Researcher: A phenylalanine sits among leucines, isoleucines and lysines on a helix of our target, a DUF5672 family protein from Betaproteobacteria. A 72-residue minibinder is designed against that patch.

The target sequence is: MLFLSNVTLVAIATTEVEATSMAIKYSCRDIVFGRVLLIANYNPNPNSNEYDFIKIQAFKNISEWGKFVVFELFKFINTDFIILIHADGFIVNSNKWTNNFLNYDYIGSPWPLSKHPIAFRDINGNVCRVGNSVSLRSKIILELPTKLNLKWENFILNFPNEDGYLCAQHKVLLESNGIKFAPLEVAIHFGREFPIPENTGISPFLFHKWEGENKHFPNFSKHKIYIKFFKLIKKLFSKLM

The starting binder is: SLAARRKFVRQVRAATAKFLAQLAEVGRQRAEAKATGNGNEVTRNELDDKQAAVVESYTIEVEKIMEDYDNS

Structure prediction before any mutation:
Amino acid sequence: MLFLSNVTLVAIATTEVEATSMAIKYSCRDIVFGRVLLIANYNPNPNSNEYDFIKIQAFKNISEWGKFVVFELFKFINTDFIILIHADGFIVNSNKWTNNFLNYDYIGSPWPLSKHPIAFRDINGNVCRVGNSVSLRSKIILELPTKLNLKWENFILNFPNEDGYLCAQHKVLLESNGIKFAPLEVAIHFGREFPIPENTGISPFLFHKWEGENKHFPNFSKHKIYIKFFKLIKKLFSKLM
Amino acid sequence: SLAARRKFVRQVRAATAKFLAQLAEVGRQRAEAKATGNGNEVTRNELDDKQAAVVESYTIEVEKIMEDYDNS
């Protein structure tokens, strides 16, 4: 049993809310957090004590979700750190935790190298290797954009992604204000999304998306839609024959 | 009847063409996101939701077409 009393596990979702609650339960099976928080537009388990619930209005788009994470989330956090998870990205290997992760203000699954002149790069064009919304974040980095009066605007390639906003667009500014982003050699043990040469064969603490080596992790999302679809296809084929 | 079956086939063909076009559009958006380095979790979740909605819409539409055919 791992004890992380200074960490809040948090998920923020106004879609796939039931799958999100299952991801929370799965993430907590071998870990005791200081707090477990679901921020959503309804509580799928109103009689459960597995998490604290905070009700919000449904987000109209991903930009509203990202803006909430950057500028509102810190208001709900009373621990020094959070781990932010999603229905499609959550904790799978509690034994891969190391207290060294708490030496950083941001750790997420590594970004791949890209030849694109702007993607995965800071404002100076330097390569950024650490991003991803499924992440560990200190309360310091959660508060800092508000303290610096940053605006939710001018997104790289017009994509309002909060991880790119923090880990690329404003990376230089945040670092100049004392923020420590984890290096690649730490991040490959923390999380896995994109297959990269550096993470081949490494079991991560958490994952994001069911790509490559992640295909074996639980999927709590809208699986029922695809089961019903394949049953329909079999029935349709029979009628056309 | 032959008339009922011809209608059924026309309706299935139309629904399937729309479905394939909608899936192709989601595929184009995934390729664009990867090429521009915007394959982050929020963008992928939105595209995964769009794909599931396309699949569900097709399933509902074809179920209705099949039900109408069975009752014809």

How do they fit together?

Modeller: Both binder helices meet the target helix carrying that phenylalanine, F229. They cover its hydrophobic face, while the binder's E63 and D70 pair with the target's K228 and K239. All structures and binding changes here are computed, not measured. Each round is compared with the baseline, the best design so far.

Researcher: Is there any binding penalty from E41→G/D70→N?

Modeller: Yes, a predicted penalty, and the binder has no reliable placement. Both positions are in its second helix. E41 has no lasting target contact, whereas D70 forms a salt bridge with the target's K239. Asparagine removes that charge and glycine can loosen a helix, so either could be responsible.

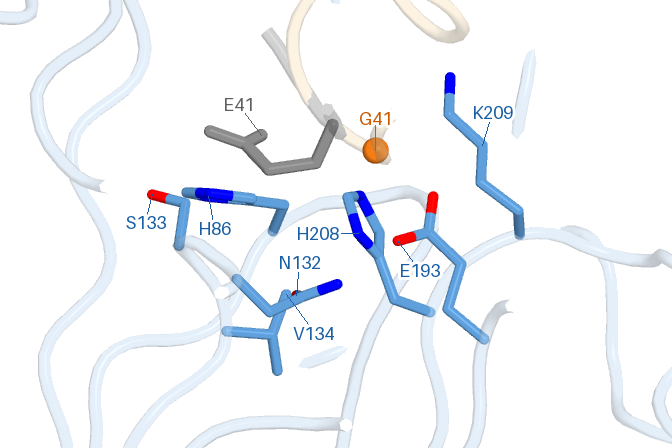
E41→G overlaid on the earlier pose near the target's H86, E193 and K209, with the old side chain gray, the new orange and target residues blue. The close-ups each come from a single predicted structure, whose polar contacts are dashed; the discussion ignores those that don't recur across predictions.

Researcher: After D49→N/T59→V, does it bind more or less avidly?

Modeller: Apparently neither; predicted binding looks unchanged. In the second helix, N49 gains hydrogen bonds to the target backbone at K215 and F217. V59 rests against the target's F229 and L232, where threonine met K228 and L232. Valine suits those greasy neighbours, yet the new contacts bring no net gain, and the baseline stays.

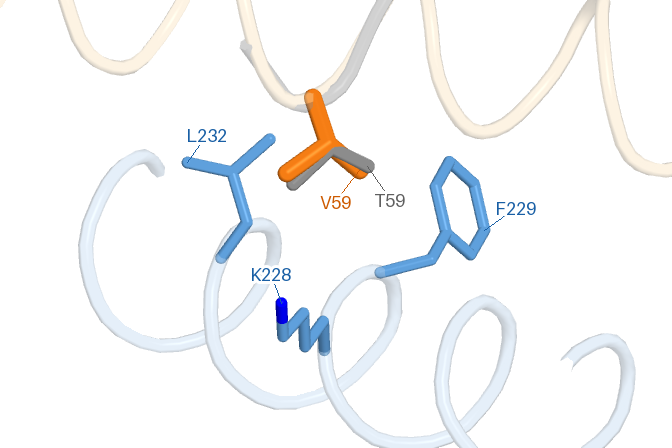
T59→V beside the target's K228, F229 and L232, with the old binder overlaid on the new pose.

Researcher: How do R5→M/A52→I affect the thermodynamic favourability of binding?

Modeller: It goes down in the prediction, and the pose becomes uncertain. R5, in the first helix, hydrogen-bonds to the target backbone at K239 and L240, which methionine's side chain cannot do. A52, in the second, lies against the target's Y226, where isoleucine may be too bulky. The two effects can't be separated.

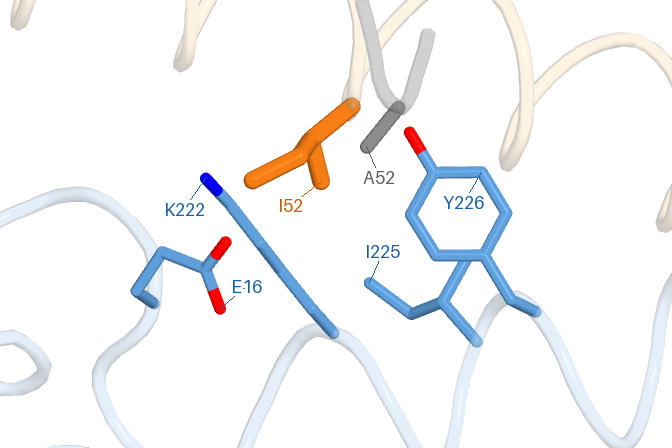
A52→I among the target's K222, I225 and Y226.

Researcher: Suppose E46→Q were present. Would this be a poorer binder?

Modeller: No, it is predicted to be about as good. E46, in the second helix, has no steady partner. The neutral glutamine settles against Y42 in a target loop, the pose shifts, and the binder's A52 reaches the target's K222. That isn't enough to replace the baseline.

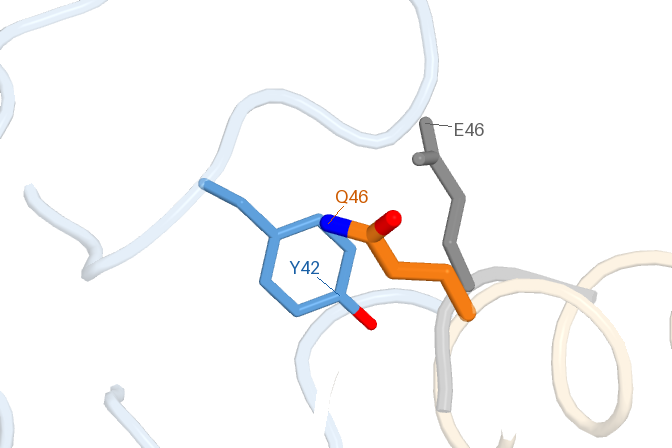
E46→Q by the target's Y42, with the old binder overlaid on the new pose.

Researcher: Is the effect of F19→Y on affinity positive, negative or null?

Modeller: Negative, as modelled, with no dependable pose. F19, in the first helix, sits against the target's F229. Tyrosine keeps the ring but adds a hydroxyl, which may be poorly accommodated at this nonpolar contact.

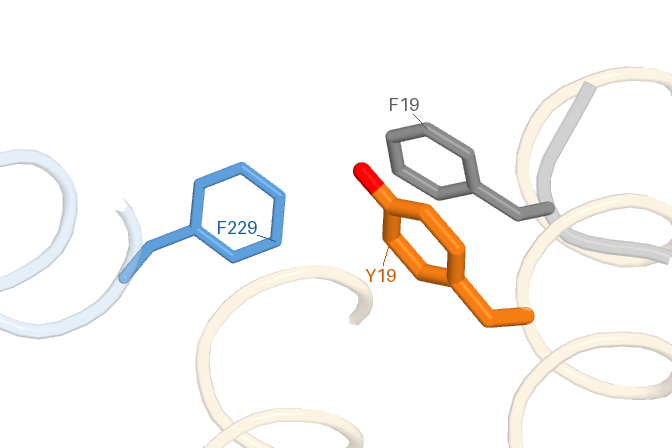
F19→Y next to the target's F229.

Researcher: What does E46→Q/E56→Y do to binding?

Modeller: Improvement, and a large predicted one. In the second helix, E56 touches only the target's I225, while tyrosine spans M22, F220 and I225, a hydrophobic patch that suits a ring better than a carboxylate. Q46 again meets the target's Y42. The pose shifts, bringing the binder's D49 against the target's E18 and K222. Since E46→Q alone changes little, tyrosine probably drives the gain, though perhaps with glutamine's help. Both enter the baseline.

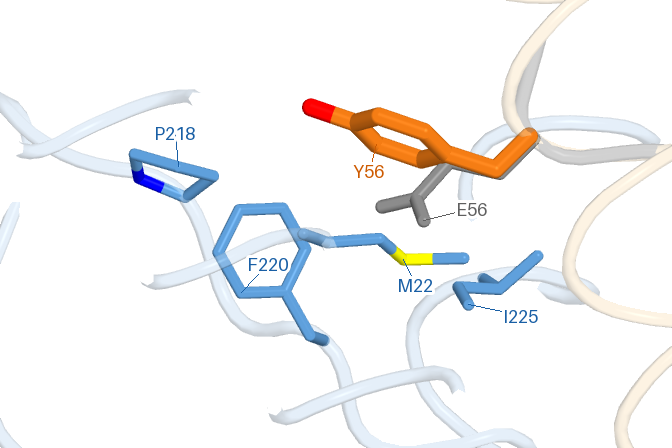
E56→Y among the target's M22, P218, F220 and I225, with the old binder overlaid on the new pose.

Researcher: Any penalty from V55→T?

Modeller: None; it's a predicted bonus, and joins the baseline. This second-helix threonine is close to valine in shape and keeps its contacts with the target's I225, Y226 and F229. Nearby, the binder's A52 backbone gains a hydrogen bond to the target's Y226, and binder A53 meets target M22. A subtle reseating may explain the benefit.

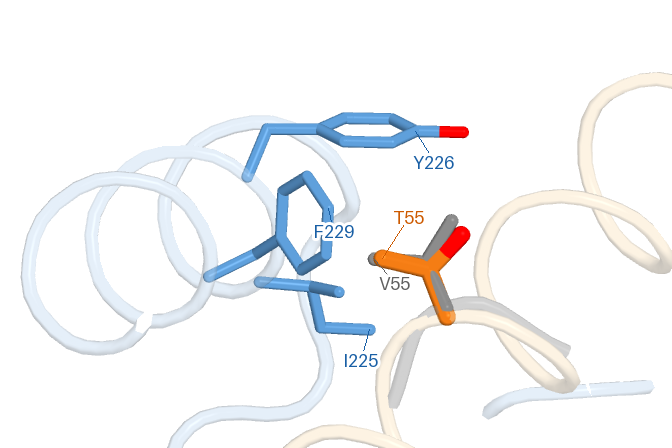
V55→T against the target's I225, Y226 and F229.

Researcher: With R13→M, is binding more or less avid?

Modeller: More avid, the prediction suggests, so it is carried forward. Neither residue at this first-helix position keeps a target contact, and the binder's A53 loses touch with the target's M22. The contacts don't explain the gain.

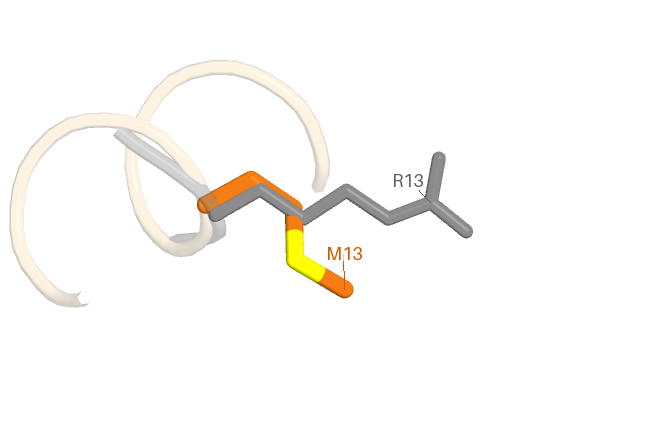
R13→M, with no target residue close enough to be drawn.

Researcher: What happens to the favourability of binding with E63→D?

Modeller: The computed favourability falls. E63, in the second helix, forms a salt bridge with the target's K228. Aspartate loses it and lies against the target's L232 instead. The charge is the same, but the shorter side chain probably can't reach the lysine.

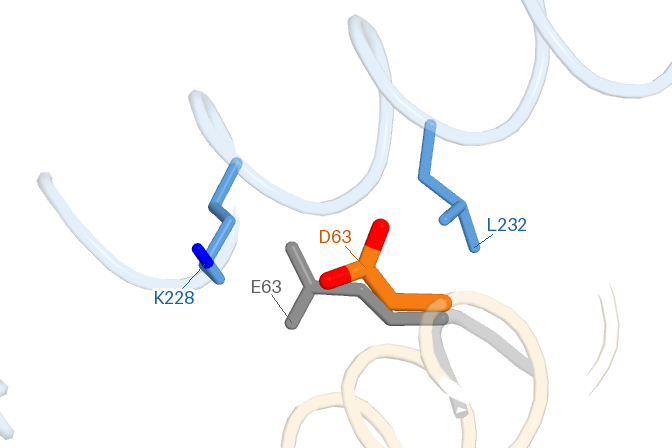
E63→D near the target's K228 and L232.

Researcher: Would V62→I/M66→R make it a poorer binder?

Modeller: Yes, much poorer by prediction, with no trustworthy pose. In the second helix, V62 fits against the target's L232 and L236, and M66 lies along its K235, L236 and K239. Isoleucine may crowd the leucines, and arginine would put positive charge between lysines. Either could do the damage.

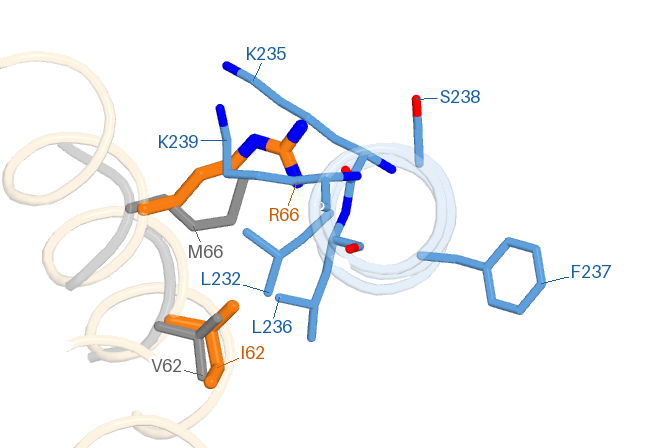
V62→I/M66→R overlaid on the earlier pose by the target's L232, K235, L236 and K239.

Researcher: And E63→T/D70→K: positive, negative or null for affinity?

Modeller: Strongly negative in the model, which finds no convincing placement. The edits remove the salt bridges to the target's K228 and K239, and the new lysine could repel K239. That fits the earlier setbacks at these positions, though each edit's share is unknown.

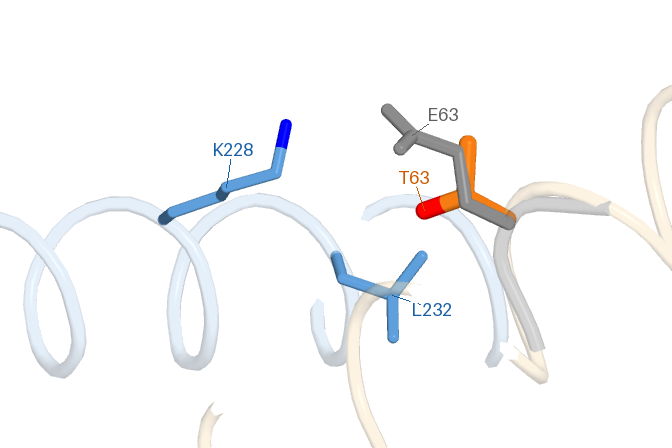
E63→T overlaid on the earlier pose near the target's K228 and L232.

Researcher: The binding consequence of G39→D?

Modeller: None, as predicted. Position 39 is in a binder loop, and neither residue makes lasting contact with the target, so the added charge presumably has nothing to act on. The baseline keeps glycine.

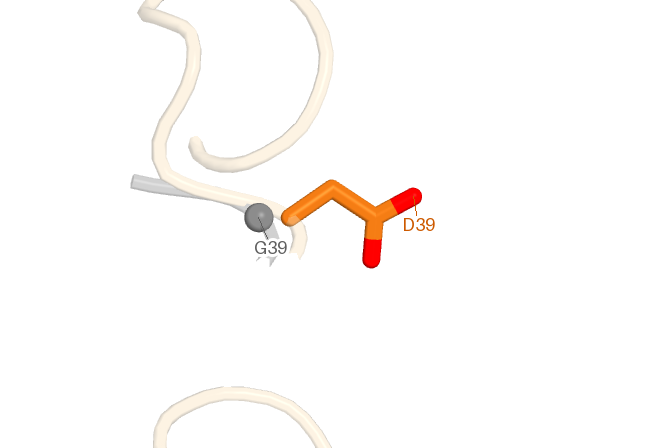
G39→D, with no target residue near enough to show.

Researcher: Does Q46→M carry a binding penalty?

Modeller: Yes, a computed one. Methionine still lies against the target's Y42, but the binder's K50 loses its hydrogen bond to the target backbone at P44. A polar side chain may seat this part of the second helix better beside the loop.

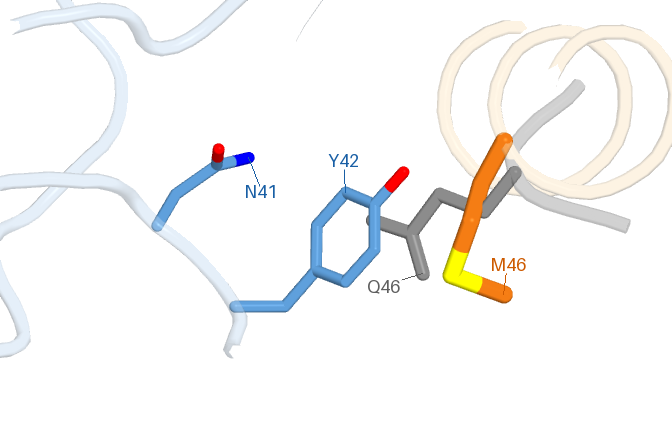
Q46→M beside the target's N41 and Y42.

Researcher: Does V12→S/F19→Y leave it binding more or less avidly?

Modeller: Far less avidly, it seems from the prediction. In the first helix, V12 rests on the target's L236, which the small, polar serine only grazes. Y19 still meets the target's F229. The binder's F8 picks up the target's L236 and L240, evidently without compensating. F19→Y is already unfavourable alone on the starting design, so serine can't take all the blame.

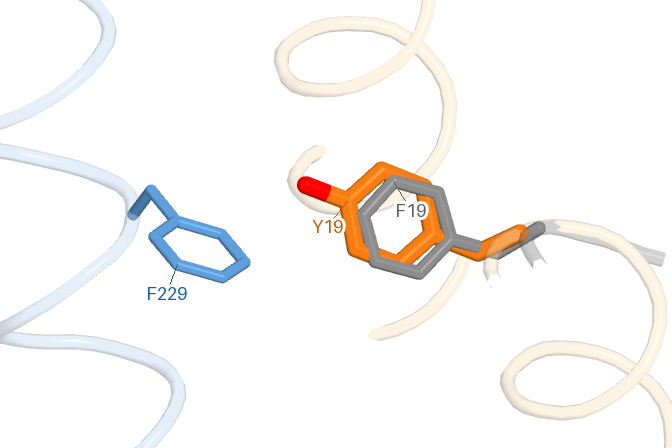
F19→Y against the target's F229.

Researcher: How does binding favourability respond to K50→I/V62→F?

Modeller: It drops sharply in the model, and no pose is well supported. K50, in the second helix, has a salt bridge to the target's E18 and a hydrogen bond to its P44 backbone; an isoleucine side chain can make neither. Phenylalanine may also overfill the space by the target's L232 and L236. Both enlargements of V62 come with other edits, so crowding remains an inference.

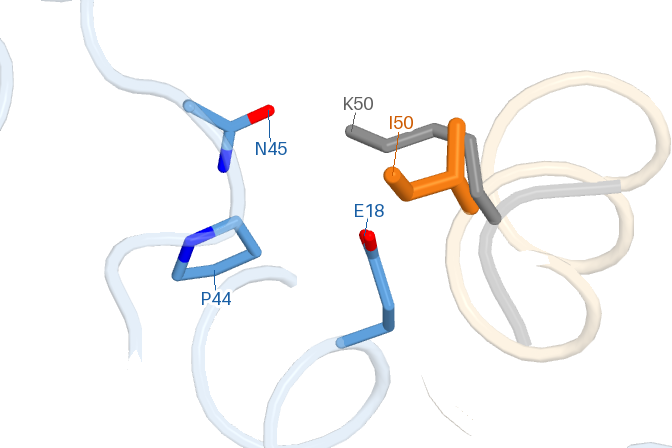
K50→I overlaid on the earlier pose near the target's E18, P44 and N45.

Researcher: Which design is best overall?

Modeller: The one carrying R13→M/E46→Q/V55→T/E56→Y. It is predicted to bind far better than the start, with a confidently modelled interface.

Its sequence is: SLAARRKFVRQVMAATAKFLAQLAEVGRQRAEAKATGNGNEVTRNQLDDKQAAVTYSYTIEVEKIMEDYDNS

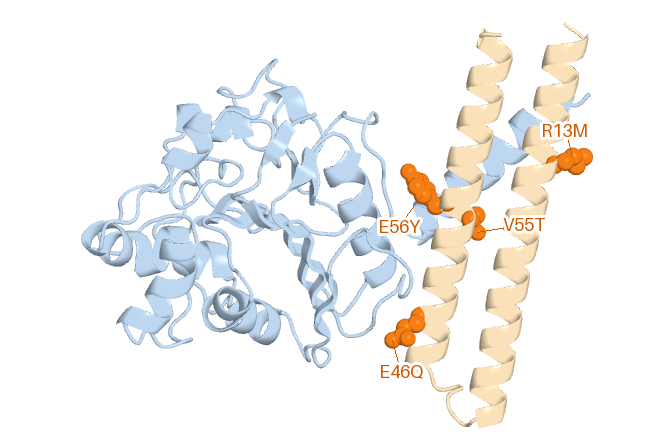
The final complex, target pale blue and binder pale orange, with side chains that differ from the start as orange spheres.

Researcher: What does this target want from a binder?

Modeller: The predictions favor close cover of its hydrophobic helix face: binder F19 and a compact T55 at the target's F229, with binder V12, V62 and M66 around its L236. The clearest opportunity is an aromatic ring at binder position 56, reaching the target's M22, F220 and I225.

Around that core, they favor matched polar partners: binder E63 and D70 for the target's K228 and K239, binder K50 for its E18 and P44 backbone, and binder R5 for the backbone at its K239 and L240. Glutamine does better than methionine at binder position 46.

They argue against shortening the binder's E63 or adding a hydroxyl to its F19. Less certainly, because the evidence comes from paired edits, they discourage extra bulk at binder positions 52 and 62, a small polar residue at 12, and positive charge facing the target's lysines.